# Side-chain recognition between a nanobody and a cyclophilin-like protein

The target, a cyclophilin-like domain-containing protein from Bacteroidota: MSQDPQKATEVILKVGEKKFKAKFNNSTTAKDVLSKLPYTVNLDQYEFDYCGIIPAPLAFDEADKHNGWTNGDICLADNYFTILYAGEEQSASHTGLIKIGEVEDKNQLSEIKNLGSNIRLTVSSSI

The starting nanobody (VHH): QLQLVETGGGLVKPGGSLRLSCVVSGFDVGFSWMAWVRQAPGKELEWVSSIFSRVGRIYYEDSVKGRFTISTDNAKNTLYLQMSSLKPEDTAVYYCAREARYRRGYDYWGQGTQVTVSS

Structure prediction before any mutation:
């Protein structure tokens, strides 16, 4: 059986009136989130990310866990949903991250960083 | 590189007051859950109080509510614990700690500062 050649699904990240394009990968966790759109999570601002506890457990594959991130990554870490907008140079010591997607336009990360101290994020279908 | 340094401990009589300080370097104190944790002689570590000043959240262990106040000064990158109405039961080494990201527990600790409450 060949792998599905399409590896990414486009989604919209909504925070209030602001919208950002992202693409979700083909991981078990990304598929689970996509099956639950619109998916809403409350996130608090940390130094390098917006991060919050998921409202219910998400499916995951242990083999998808990795260390570190690239700025723009969207990850599940244990029971936390996170959007990582900074700090990739210092990220290697952070373990157990599952990448589920990434912000499409990395030029928007400075705007994302300025969304406020806590946000209500909704992941929505691009269609 | 990341460092937490506690000061302000000492000997004080029951009913007295102390202010503990924890100077943080290597990260912004306001962008993390920061905690005070204490260990009395021969006892397990006991969580005392936590703060996440960026988002305005503060919690206290029941036995210290109304007597202890946790705060930060983000310009000085410093965490504080103002302790008042001190009791002999508050005698412990007090640690400043940062809550770990993406797991339970603490990933960075200070060396601790001794608080002794006795006549």
């Amino acid at each position: 059986m060949s792998q599905d050649p399409q590896k990414a699904t486009e989604v919209i990240l909504k925070v209030g009136e602001k919208k950002f394009k992202a693409k979700f990968n083909n991981s078990t966790t990304a598929k689970d989130v996509l099956s639950k759109l619109p998916y809403t999570v409350n996130l608090d601002q940390y130094e390098f990310d917006y991060c919050g506890i998921i409202p219910a457990p998400l499916a995951f594959d242990e083999a998808d866990k990795h260390n570190g991130w690239t700025n723009g990554d969207i990850c599940l870490a244990d029971n936390y949903f996170t959007i990582l907008y900074a700090g990739e140079e210092q990220s290697a010591s952070h373990t157990g991250l599952i990448k589920i997607g990434e912000v499409e336009d990395k030029n928007q990360l400075s705007e994302i960083k300025n969304l406020g101290s806590n946000i209500r994020l909704t992941v929505s279908s691009s269609i | 590189q990341l460092q937490l340094v506690e000061t302000g401990g000492g000997l004080v009589k029951p009913g007295g007051s102390l202010r503990l300080s924890c100077v943080v370097s290597g990260f912004d104190v306001g962008f993390s859950w920061m905690a005070w944790v204490r260990q009395a002689p021969g006892k397990e570590l006991e969580w005392v109080s936590s703060i996440f000043s960026r988002v305005g959240r503060i919690y206290y262990e029941d036995s210290v509510k109304g007597r202890f106040t946790i705060s930060t000064d983000n310009a000085k990158n410093t965490l504080y614990l103002q302790m008042s109405s001190l009791k002999p039961e508050d005698t412990a080494v007090y640690y400043c700690a940062r809550e770990a990201r993406y797991r339970r527990g603490y990933d960075y600790w200070g060396q601790g500062t001794q608080v002794t409450v006795s006549s």

The site centered on target residues D44 to D49, where acidic side chains flanked the aromatic Y46. The nanobody's three binding loops shared this stretch. CDR1 lay against Q45, Y46 and E47, while CDR2 reached D44, Q45, Y46 and S117, and CDR3 met Y46, D49, C51 and A77. Numbering is sequential along each chain and follows no antibody scheme.

All structures and binding changes described here were computed, not measured. Each variant was made from, and compared with, the best design so far, called the incumbent.

## 1. V55Q

V55Q, in the binder's CDR2, was strongly disfavored by the calculation. The valine had rested against target D44 and S117, whereas the glutamine variant could not be placed reliably. A longer, polar side chain may have fitted this spot poorly.

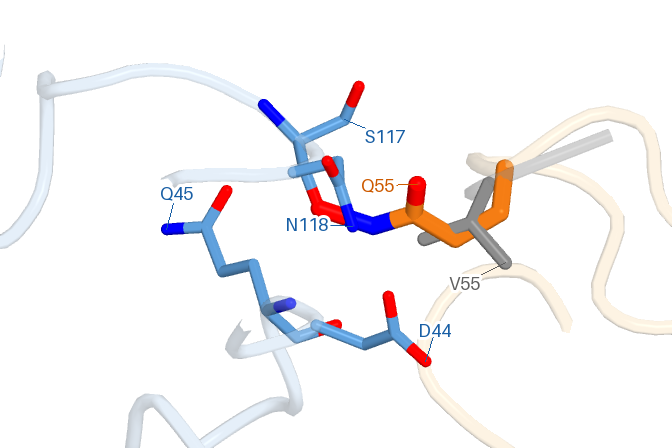
V55Q, with the old side chain in gray, the new one in orange, and target D44, Q45, S117 and N118 in blue. These views use one predicted model apiece and draw its polar contacts as dashes; the text counts only contacts that most of the models share.

## 2. R57Y

R57Y, also in CDR2, was predicted to improve binding and was carried forward. Arginine had formed a salt bridge with D44, on a target strand. Tyrosine both hydrogen-bonded to that aspartate and packed against it, a combination that apparently outweighed the lost charge pair.

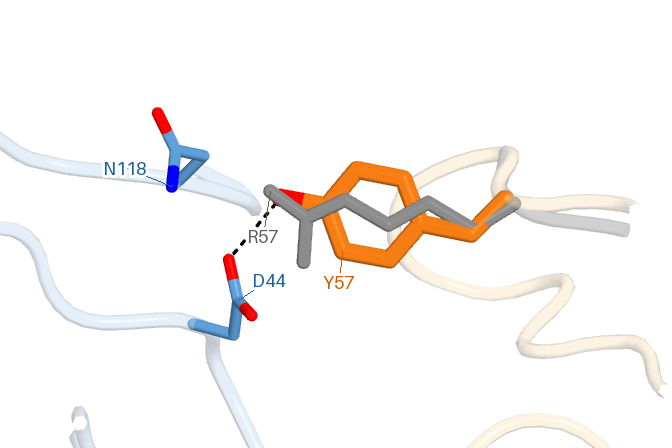
R57Y beside target D44 and N118.

## 3. Y57L

With Y57L, computed binding went down sharply. No dependable bound arrangement replaced the one in which tyrosine engaged target D44. Leucine offers a carboxylate no hydrogen-bond donor, which suggested that nonpolar bulk alone was insufficient here.

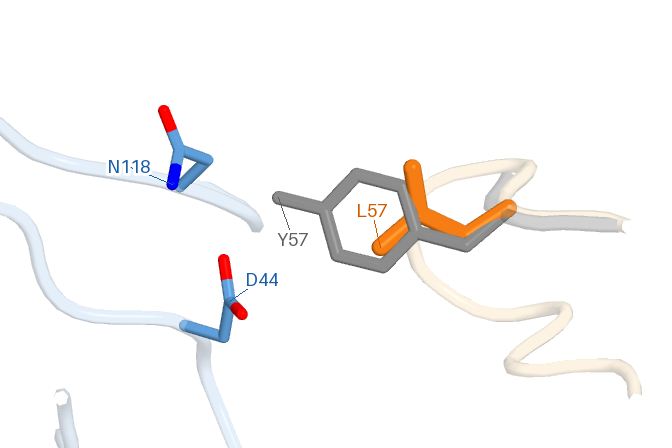
Y57L laid onto the earlier design's pose, near target D44 and N118.

## 4. R54N

The CDR2 substitution R54N left computed binding essentially unchanged, and the incumbent kept R54. Arginine had hydrogen-bonded to target Q45 and leaned on both Q45 and S117. Asparagine gave up the packing but bonded to the backbone of Q45, which seemed to be adequate compensation.

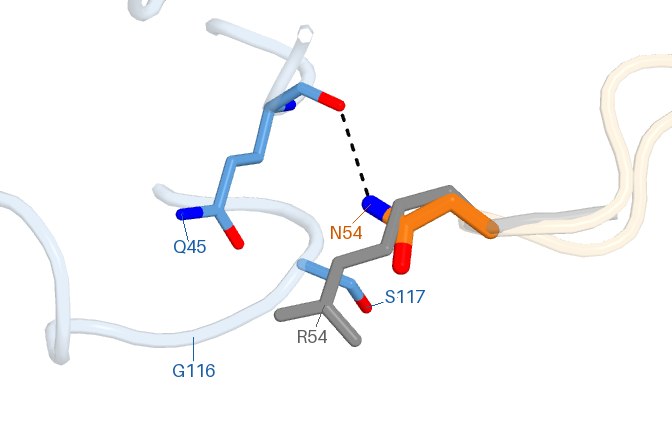
R54N with target Q45, G116 and S117.

## 5. F31K

F31K, in CDR1, was predicted to destabilize the complex severely. The phenyl ring had spanned target Q45, Y46 and E47, and with lysine the binder's placement became uncertain. Positive charge near E47 was apparently no substitute for a broad, flat surface.

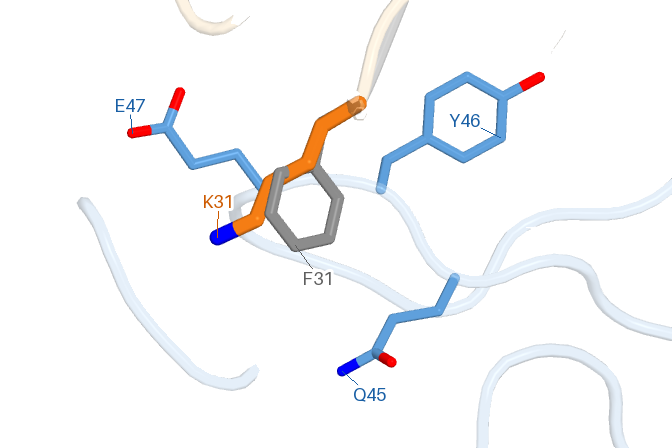
F31K overlaid on the earlier design's pose, with target Q45, Y46 and E47.

## 6. Y57K

The Y57K variant was predicted to bind far worse. Lysine could in principle have paired with target D44, the tyrosine's partner, but no convincing complex emerged. Tyrosine and arginine both combine a planar group with a hydrogen-bond donor, so lysine's much poorer showing suggested that shape mattered too.

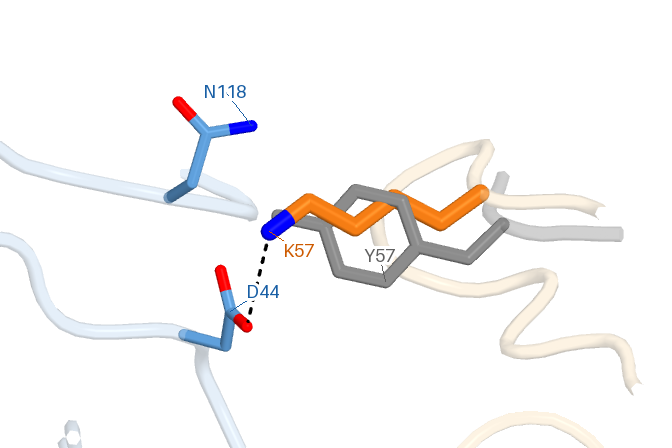
Y57K next to target D44 and N118.

## 7. R54L

The calculation strongly disfavored R54L in CDR2, and the variant had no well-defined position on the target. Leucine's side chain could not reproduce arginine's hydrogen bond to target Q45. Since asparagine had been tolerated, the likelier problem was lost polarity rather than lost charge or length.

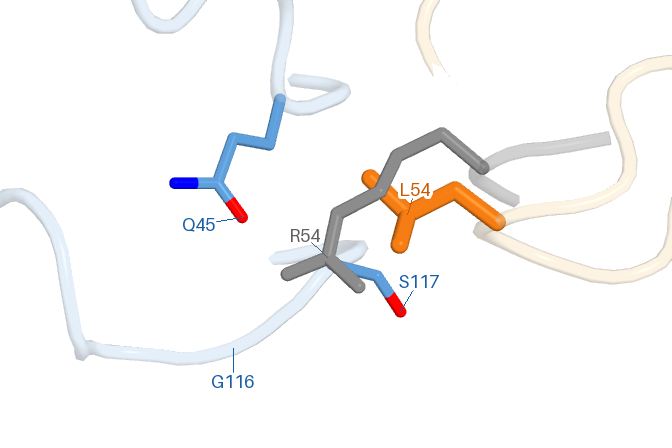
R54L near target Q45, G116 and S117.

## 8. F31N

F31N was predicted to impair binding greatly. It removed the CDR1 ring that covered target Q45, Y46 and E47, and left the binding geometry unresolved. A small, neutral amide thus served no more usefully than lysine, consistent with a need for aromatic or nonpolar surface.

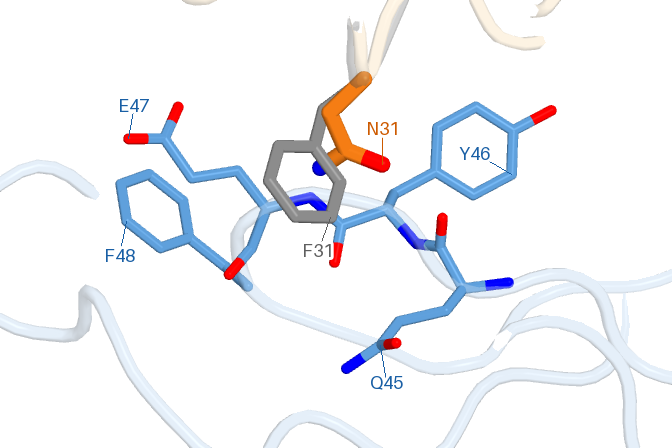
F31N laid onto the earlier design's pose, beside target Q45, Y46, E47 and F48.

## 9. Y102R

In CDR3, Y102R sent computed binding steeply down. The incumbent's tyrosine lay against target A77 and Y80, without the hydrogen bond to D49 it had made in the starting design. The arginine variant yielded no trustworthy structure. Despite the nearby acid, a charge may have been unwelcome in these partly nonpolar surroundings.

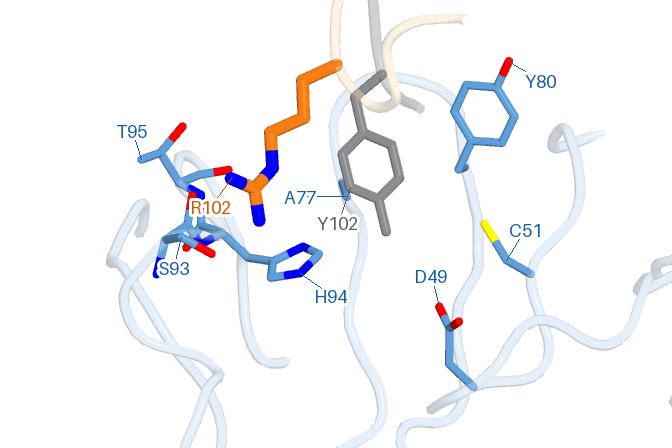
Y102R overlaid on the earlier design's pose, among target residues including D49, C51, A77, Y80 and H94.

## 10. Y102F

Y102F was strongly favored by the calculation and joined Y57 in the incumbent. Where tyrosine had touched target A77 and Y80, phenylalanine kept A77, left Y80, and met C51, T82 and H94. Removing the hydroxyl, which is costly to bury without a partner, probably let the ring settle more snugly against the target's strands.

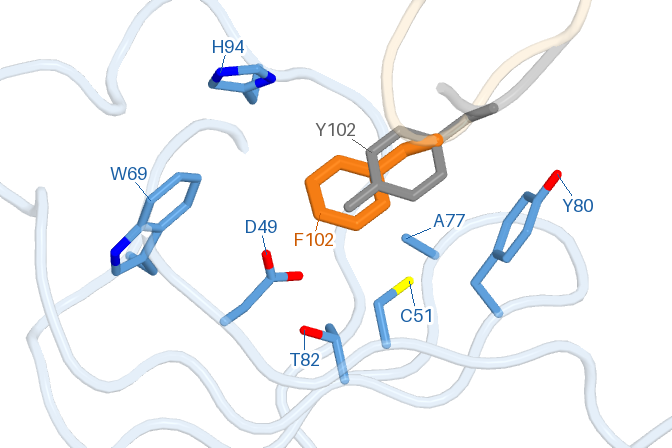
Y102F among target D49, C51, W69, A77, Y80, T82 and H94.

## 11. F31K

Repeated with F102 in place, F31K was again predicted to bind far worse. The ring's contacts with target Q45, Y46 and E47 gave way to an ill-defined complex. The gain in CDR3 evidently had not made this CDR1 contact dispensable.

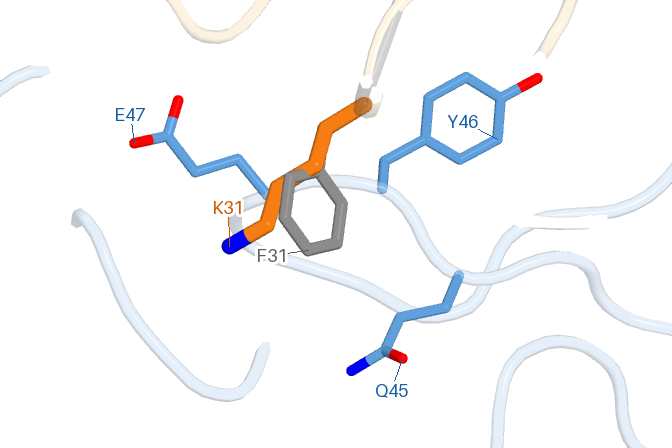
F31K superposed on the earlier design's pose, near target Q45, Y46 and E47.

## 12. R54T

Computed binding went down with R54T. Threonine only grazed target Q45 and S117, and lacked arginine's hydrogen bond to Q45. Although polar, it was perhaps too short to bond as arginine and asparagine had.

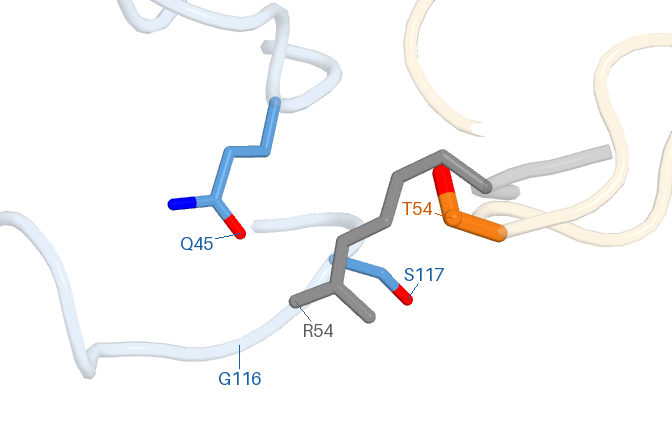
R54T beside target Q45, G116 and S117.

## 13. R54L

R54L, now on the F102 background, was once more predicted to destabilize the complex greatly. Arginine had engaged target Q45 and S117, but no credible arrangement was found with leucine. Threonine had also lacked the hydrogen bond, so the contacts did not explain why leucine cost more.

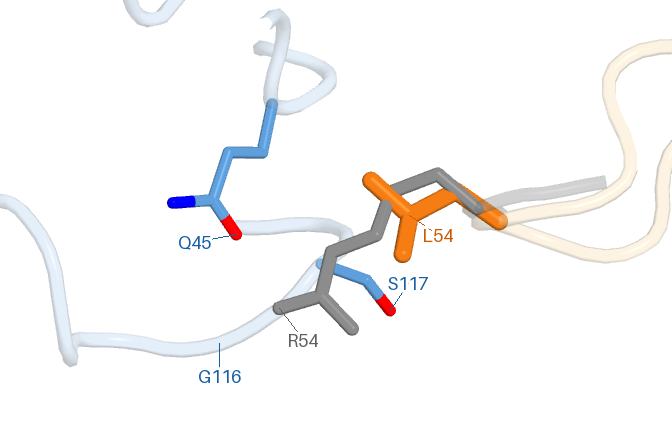
R54L with target Q45, G116 and S117.

## 14. S32Y

The CDR1 substitution S32Y was predicted to stabilize the complex, and this variant became the incumbent. Serine had made no lasting contact with the target. Tyrosine reached E47, in a target loop, lying against it and forming a hydrogen bond. The gain plausibly came from this added contact, which echoed that of binder Y57 with target D44.

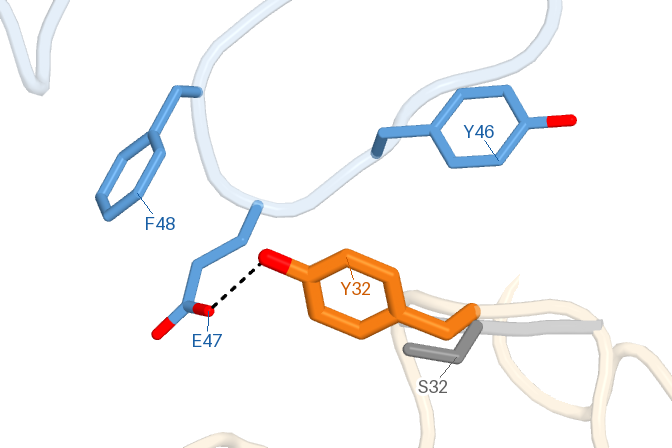
S32Y next to target Y46, E47 and F48.

## 15. F31W

F31W was predicted to impair binding, though less than lysine or asparagine at this position. Tryptophan kept the contacts with target Q45, Y46 and E47, and binder F102 even gained one with target D49. The contacts therefore did not explain the loss, although the larger ring may have fitted less comfortably.

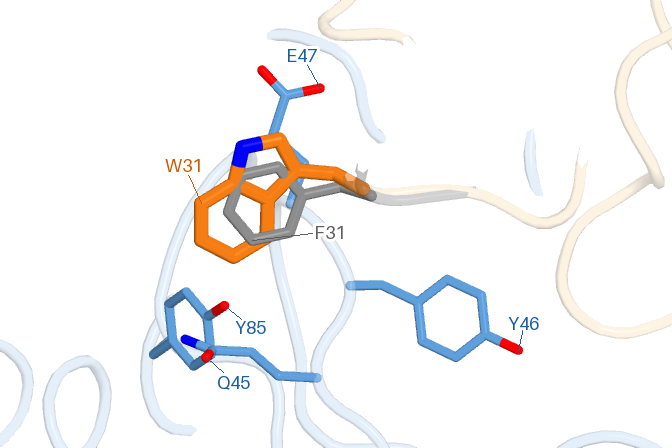
F31W with target Q45, Y46, E47 and Y85.

## 16. V55G

V55G was heavily disfavored by the calculation. The incumbent's valine sat against target D44 and N118, whereas glycine held no persistent contact. Binder F52 newly touched D44, without making up the difference. Lost packing, and possibly a more flexible CDR2, could account for the decline.

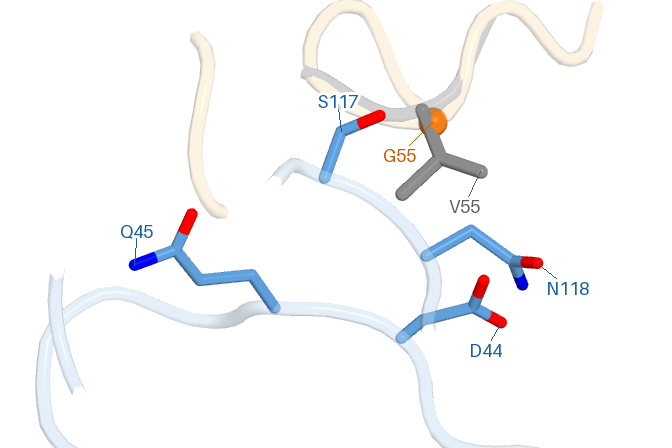
V55G near target D44, Q45, S117 and N118.

## What the target wants from a binder

The best design carried S32Y + R57Y + Y102F. It was predicted to bind far better than the start, with a confidently modelled interface.

Its sequence: QLQLVETGGGLVKPGGSLRLSCVVSGFDVGFYWMAWVRQAPGKELEWVSSIFSRVGYIYYEDSVKGRFTISTDNAKNTLYLQMSSLKPEDTAVYYCAREARFRRGYDYWGQGTQVTVSS

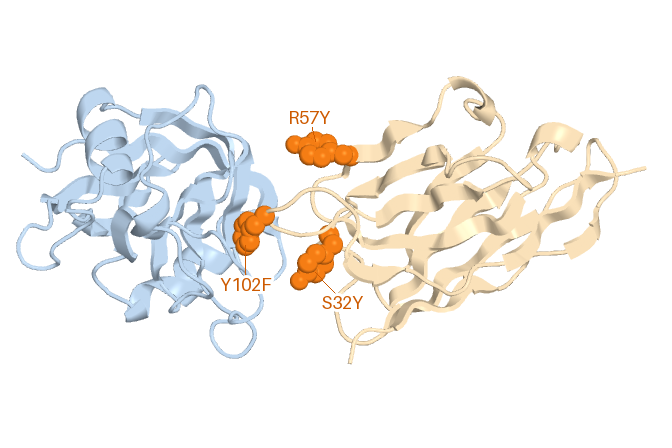
The whole final complex, with the target in pale blue, the binder in pale orange, and side chains that differ from the start as orange spheres.

The predictions favored a largely aromatic binding surface. Tyrosines at binder positions 32 and 57 supplied both packing and a hydrogen bond to target E47 and D44, respectively. Phenylalanine did best at 31, across target Q45 to E47, and at 102, against target C51, A77, T82 and H94. Position 55 preferred compact, nonpolar valine, and position 54 a side chain able to hydrogen-bond to target Q45, either arginine or asparagine. Binder W33, F52 and R101 also contacted target Y46, with R101 forming a salt bridge to D49, but these positions were never varied.

The calculation disfavored introducing positive charge at 31 or 102, or lysine at 57, despite the site's acidity. It also argued against leucine at 54 or 57, threonine at 54, glutamine or glycine at 55, and asparagine or the oversized tryptophan at 31.